The target was a TfoX N-terminal domain-containing protein from Pseudomonadota.

Target sequence: MTKLTGQGRALAEHYAGELSGWAPITTRPLFGAVALYRDGLVFAMVWKGSLYFKVDNASQADYVAAGSHALGYGNDHALKSYWEVPVDVIEDSERVLEWAQRAWSAALKAAKD

Starting nanobody (VHH) sequence: EVQLVESGGGLVKPGGSLRLSCAASGFDSFIVYQAWFRQAPGKEREFVSKITGGGIITYADSVKGRFTISRDNAKNSLYLQMNSLRAEDTAVYYCARADLPGKRLERIWGQGTLVTVSS

Here is the predicted structure of the unmutated complex.
Amino acid sequence: MTKLTGQGRALAEHYAGELSGWAPITTRPLFGAVALYRDGLVFAMVWKGSLYFKVDNASQADYVAAGSHALGYGNDHALKSYWEVPVDVIEDSERVLEWAQRAWSAALKAAKD
Amino acid sequence: EVQLVESGGGLVKPGGSLRLSCAASGFDSFIVYQAWFRQAPGKEREFVSKITGGGIITYADSVKGRFTISRDNAKNSLYLQMNSLRAEDTAVYYCARADLPGKRLERIWGQGTLVTVSS
């Protein structure tokens, strides 16, 4: 395990802990990233020190307004639906929970399609 | 513990350039990100730019194309190159760092350095 991989896991566990009052969150390493799961569905990822949430058409405008960007890992187009969570959101536990709930809703919608 | 000290602020004319520096001291830690924020008089502090431990760089829309964040890990230093400065860039600029030394994220702030953009 590389130093960056170990740091990614530690950071993902930190965010999973922050969200544990909402739902049981598990983490799983993926090729340089760590995915966060609720009820067997990925709704978030930690990649290179940033947290990314699943985004859909209803939530994307808030990410764009905050100057966020889509996850640029590899050529996997499915990962482009994950956008960087703004610093202001991460640093406010009520806001990070609200945005996580939107990401969960987006993941549920994508799973039905 | 970790201390951050900004330097390089000053008075500059519109269209000019400045380079801010932020020196870190203290022990090594897991650095999650290093960032610049700014606060204009009478306004809330706002995000300017960050660079993560993994190298992801993010800019606020208002500074994209004009500001460049960089770091020199050997010198424990973070930089902000500010070009094409405008009056609205006038603010106290703060260096910030988020560390994860245990299981809890910790934010560290510098004292700030004043940038004034005026004719």

However plausible, all structures and effects on binding described here were computed rather than measured.

The first mutant carried Y33R in CDR1 (residues are numbered sequentially along each chain). In the starting design, which served as the initial reference, Y33 lay against target V87 and hydrogen-bonded to target E91. The substitution was predicted to destabilize the complex severely, and the mutant could not be placed reliably. Although arginine could in principle pair with a glutamate, its flexible, charged chain was probably a poor replacement for a ring beside a valine.

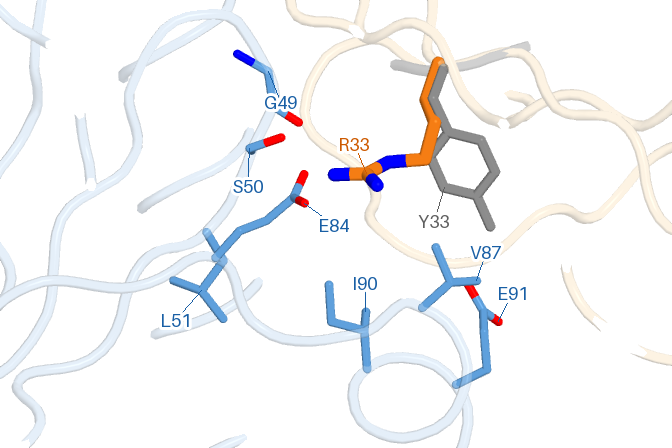
Y33R laid onto the reference pose near target V87 and E91, with the old side chain in gray, the new one in orange and target residues in blue. These views use one predicted model apiece and draw its polar contacts as dashes; the discussion ignores those that don't recur across predictions.

F30W in CDR1 was combined with K103V in CDR3. Binder F30 had rested on target Q7, while the backbone of K103 hydrogen-bonded to target H14. This mutant scored below the reference. Its binding geometry was uncertain, so no contacts explained the decline, and neither substitution could be singled out.

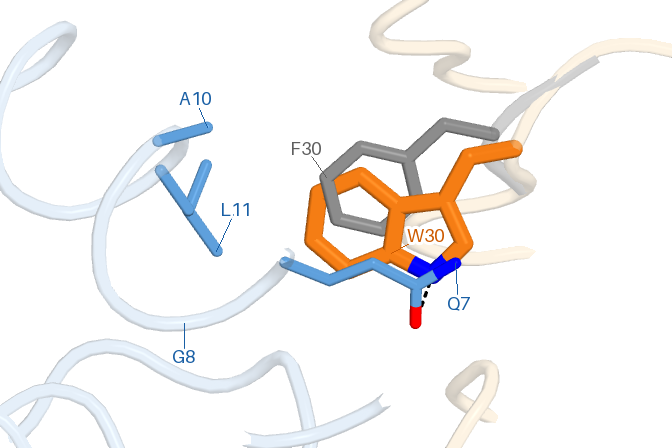
F30W beside target Q7, A10 and L11.

Y33V put a small, branched hydrophobic residue in place of the tyrosine that met target V87 and E91. By the model, the mutant was far less likely to bind, and no dependable pose emerged. Nonpolar character alone was apparently insufficient here, perhaps because valine lacks the reach and flat face of a ring.

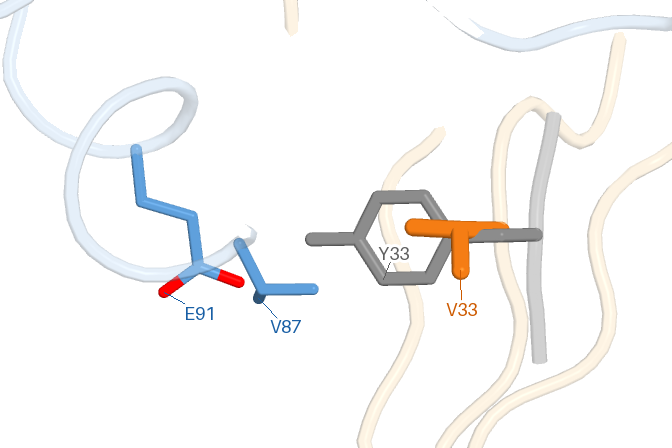
Y33V with target V87 and E91.

In CDR3, R107V replaced an arginine that lay along target E91 and formed a salt bridge with it. The change was predicted to be strongly deleterious. The resulting interface was unresolved, but valine cannot pair with a carboxylate, making loss of the salt bridge a likely cause.

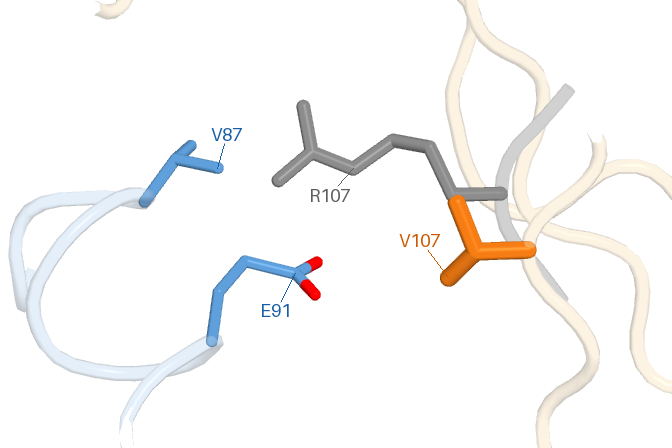
R107V near target V87 and E91.

Two CDR2 substitutions, G54I and T58K, were made together. Binder G54 had only grazed target K48, whereas T58 hydrogen-bonded to E84 on a target strand. The pair was predicted to diminish binding greatly and left the nanobody without a well-defined position. Isoleucine may have strained the loop, or lysine may have been too long to reproduce the threonine's bond despite its complementary charge; the effects were not separable.

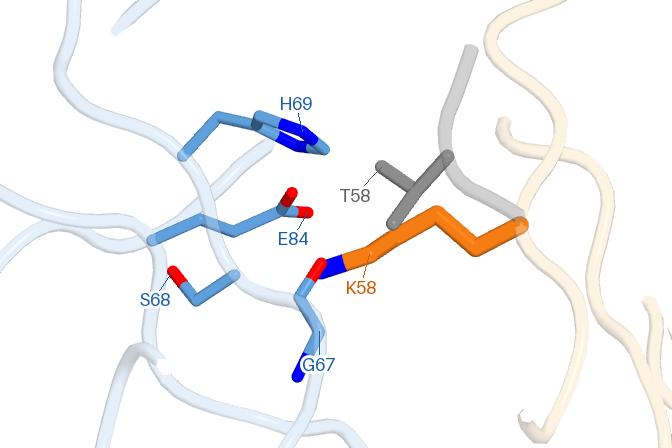
T58K among target G67, H69 and E84.

I56Y introduced an aromatic side chain in CDR2, where isoleucine had nestled against target W47 and K48. It scored far below the reference, with no trustworthy arrangement of the chains. The surface formed by the tryptophan ring and lysine chain may have been unable to accommodate a larger, rigid residue.

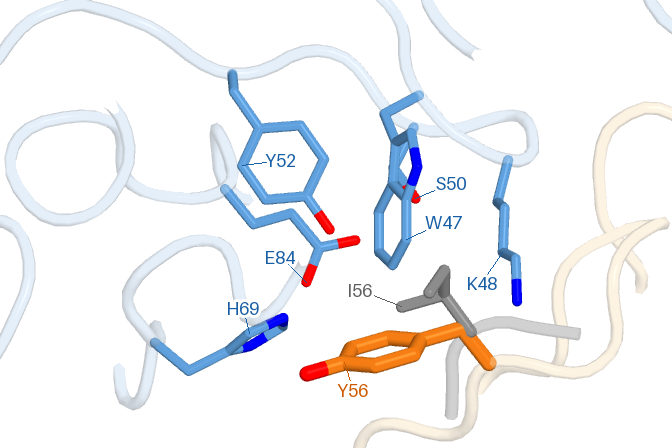
I56Y with target W47, K48 and Y52.

Y33R was then paired with R107K, altering two binder residues that engaged target E91, of which Y33 also touched target V87. A large destabilization of the complex was predicted, and the new contacts could not be assigned. Since Y33R alone had fared similarly, the result said little about whether lysine could serve at position 107.

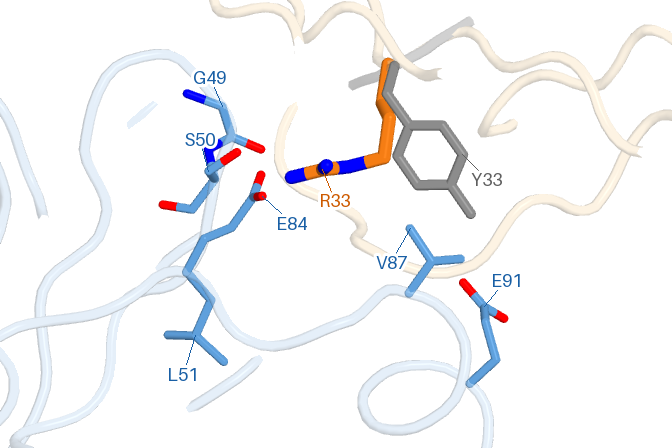
Y33R from the double mutant, laid onto the reference pose near target E84, V87 and E91.

F30N exchanged the phenylalanine resting on Q7, in a target helix, for a small amide. The substitution was predicted to be beneficial, and this mutant became the reference. N30 stayed against Q7 and now hydrogen-bonded to it, as did the backbone of neighbouring binder I31. The glutamine probably preferred a polar partner, and the smaller side chain may also have let the CDR1 backbone approach.

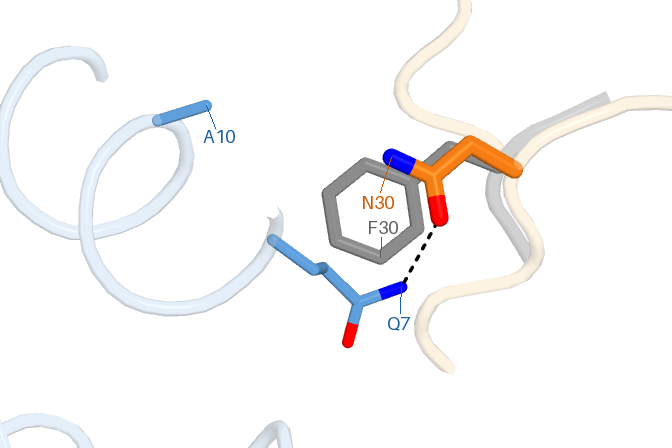
F30N beside target Q7 and A10.

On the N30 background, Y33W enlarged the ring that contacted target V87 and removed the hydroxyl available to target E91. This was predicted to stabilize the complex and was carried forward. W33 kept the V87 contact without the hydrogen bond to E91. Taken with the arginine and valine mutants, this suggested that a broad aromatic surface mattered more here than that bond.

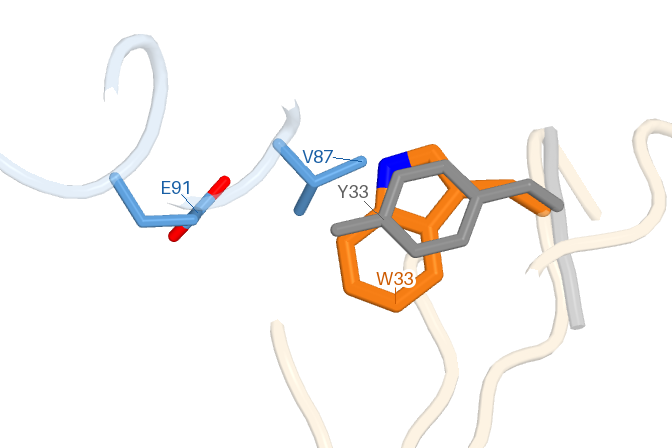
Y33W with target V87 and E91.

L105N was made in the reference now carrying N30 and W33. This CDR3 leucine sat against L11, H14 and Y15 on a target helix, and its backbone hydrogen-bonded to H14. The model judged the mutant much less likely to bind and gave no reliable pose. Asparagine is similar in size but polar, and was presumably ill suited to covering this largely hydrophobic patch.

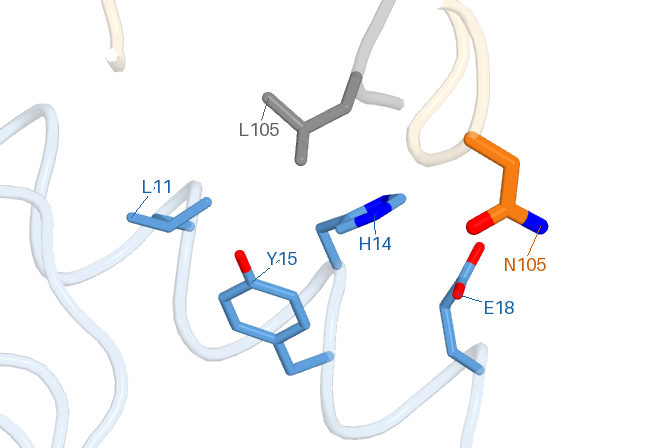
L105N laid onto the reference pose beside target L11, H14 and Y15.

T58P replaced the threonine that both touched and hydrogen-bonded to target E84. The mutant scored far below the reference. P58 made only glancing contact with target G67, H69 and E84, while binder I56 left target W47 and K48 for H69. Proline lacks both a hydroxyl and a backbone NH, and it appeared to disturb the seating of CDR2 as well as removing the bond.

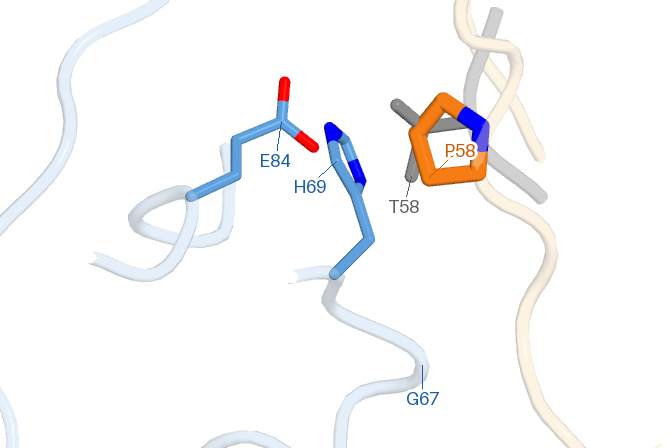
T58P near target G67, H69 and E84.

I56L exchanged the isoleucine on target W47 and K48 for its isomer. Binding was predicted to diminish sharply. L56 still lay against both residues, so the contacts did not explain the result. One possibility, consistent with I56Y, was that the site depended on the particular β-branched shape of isoleucine.

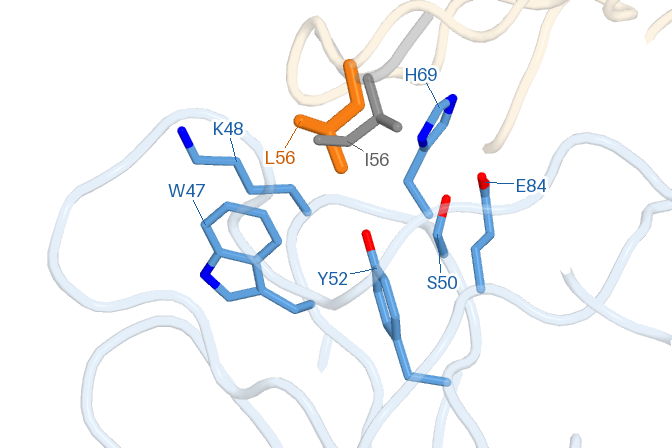
I56L with target W47, K48 and Y52.

G53S and Y59F were introduced together in CDR2. Binder G53 had no persistent contact with the target, and Y59 only brushed target A66 and G67. The pair was predicted to boost binding, and both substitutions entered the reference. S53 hydrogen-bonded to target Q7, and binder G54 gained a backbone-to-backbone hydrogen bond with target K48, while F59 remained as peripheral as the tyrosine. The new bonds plausibly helped anchor the loop, although neither substitution was tested alone.

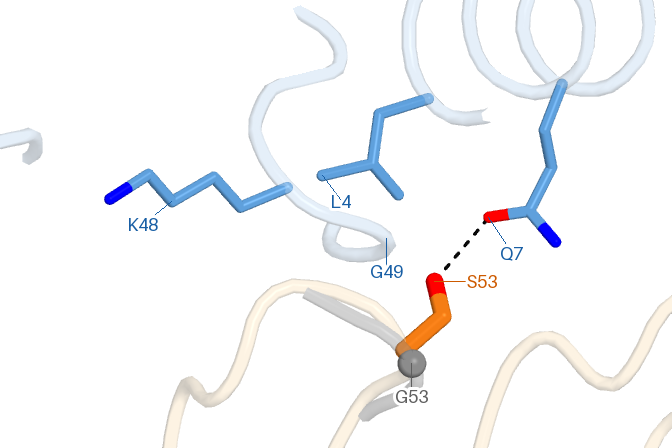
G53S among target Q7, K48 and G49.

T52S removed a methyl group from the CDR2 threonine that hydrogen-bonded to the backbone of target K48 and rested on G49 in the same target loop. The change was predicted to be roughly neutral, and the reference kept threonine. S52 preserved both interactions. Binder K50 gained a hydrogen bond to target S50, whereas binder V32 and T58 lost their packing against target G49 and E84, respectively. The hydroxyl seemed to be the useful feature, with the surrounding changes perhaps offsetting one another.

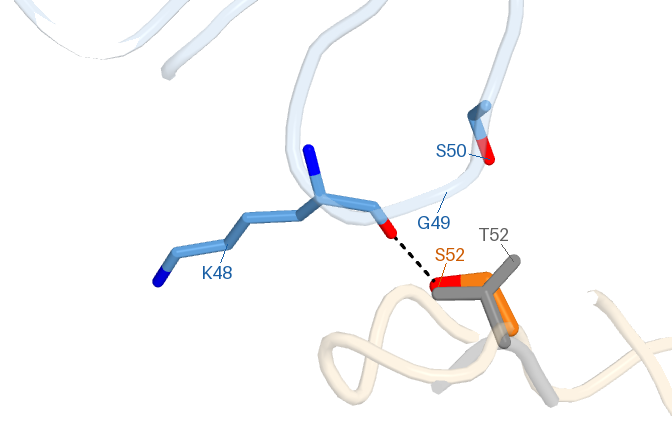
T52S beside target K48, G49 and S50.

S53V was combined with K103H. In the reference, S53 hydrogen-bonded to target Q7, and K103 now only skimmed target H14. The combination was predicted to be deleterious. V53 made marginal contact with target Q7, K48 and G49, as did H103 with target A10, E13 and H14, and binder N30 lost its own hydrogen bond to Q7. Disruption of the polar network around Q7 was a likely cause, though a contribution from the histidine could not be excluded.

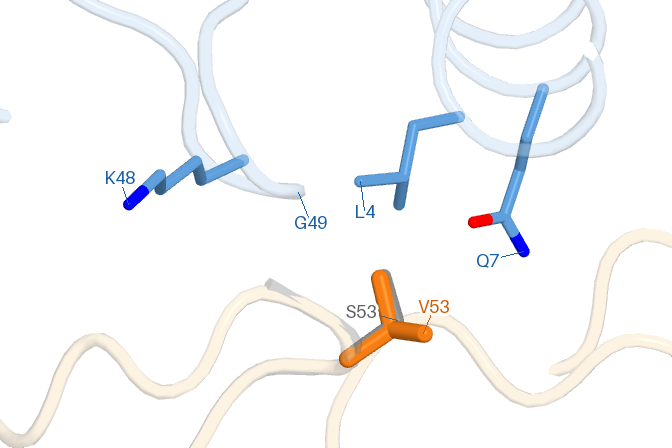
S53V among target Q7, K48 and G49.

I56G removed the side chain that lay against target W47 and K48. This was predicted to destabilize the complex greatly. G56 held no lasting contact with the target, and packing was also lost between binder T58 and target E84 and between binder K64 and target G67. The isoleucine therefore probably supported neighbouring contacts in addition to filling its own site.

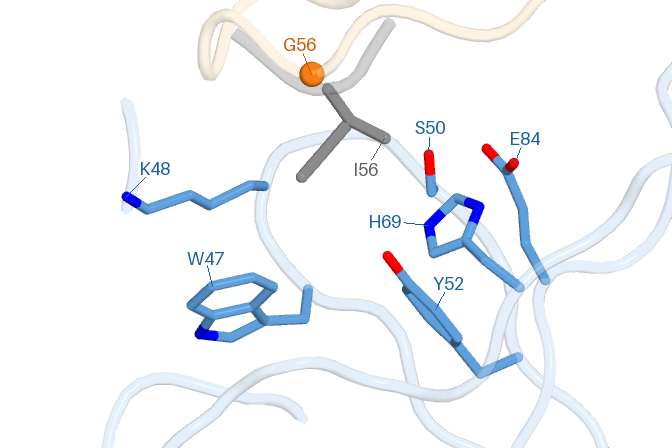
I56G with target W47, K48 and Y52.

The best design overall carried F30N, Y33W, G53S and Y59F. It scored far above the starting nanobody, and its interface was predicted with confidence.

Its sequence was: EVQLVESGGGLVKPGGSLRLSCAASGFDSNIVWQAWFRQAPGKEREFVSKITSGGIITFADSVKGRFTISRDNAKNSLYLQMNSLRAEDTAVYYCARADLPGKRLERIWGQGTLVTVSS

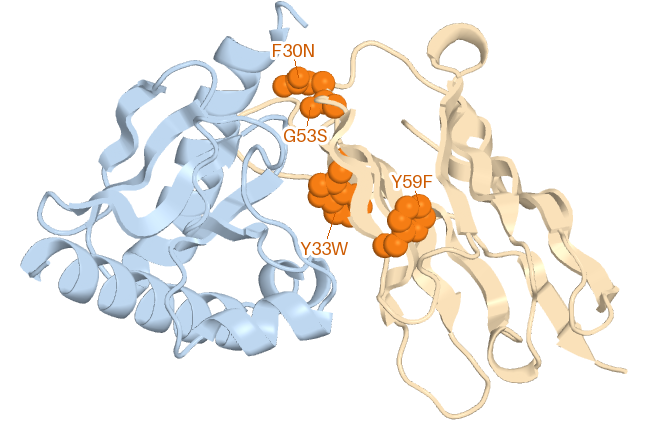
The whole final complex, with the target in pale blue, the binder in pale orange and the side chains of F30N, Y33W, G53S and Y59F as orange spheres.

Taken together, the predictions favored small hydrogen-bonding residues around target Q7, namely asparagine at binder position 30 and serine at 53, although the latter was introduced only alongside F59. Further along that helix, target L11, H14 and Y15 called for a hydrophobic partner such as binder L105, with L100 covering target A10 and L11. Near target V87 and E91, the model preferred an aromatic residue at 33 and a salt-bridging arginine at 107. Tryptophan ranked highest at 33, though in the final model the clear contacts with V87 came from binder F37, F47 and K50. In CDR2, the predictions favored isoleucine at 56 against target W47 and K48, threonine at 58 joining binder K50 on target E84, and either threonine or serine at 52 for the backbone of target K48. They argued against arginine or valine at 33, asparagine at 105, valine at 107, proline at 58, and every replacement tried for I56, even one as similar as leucine.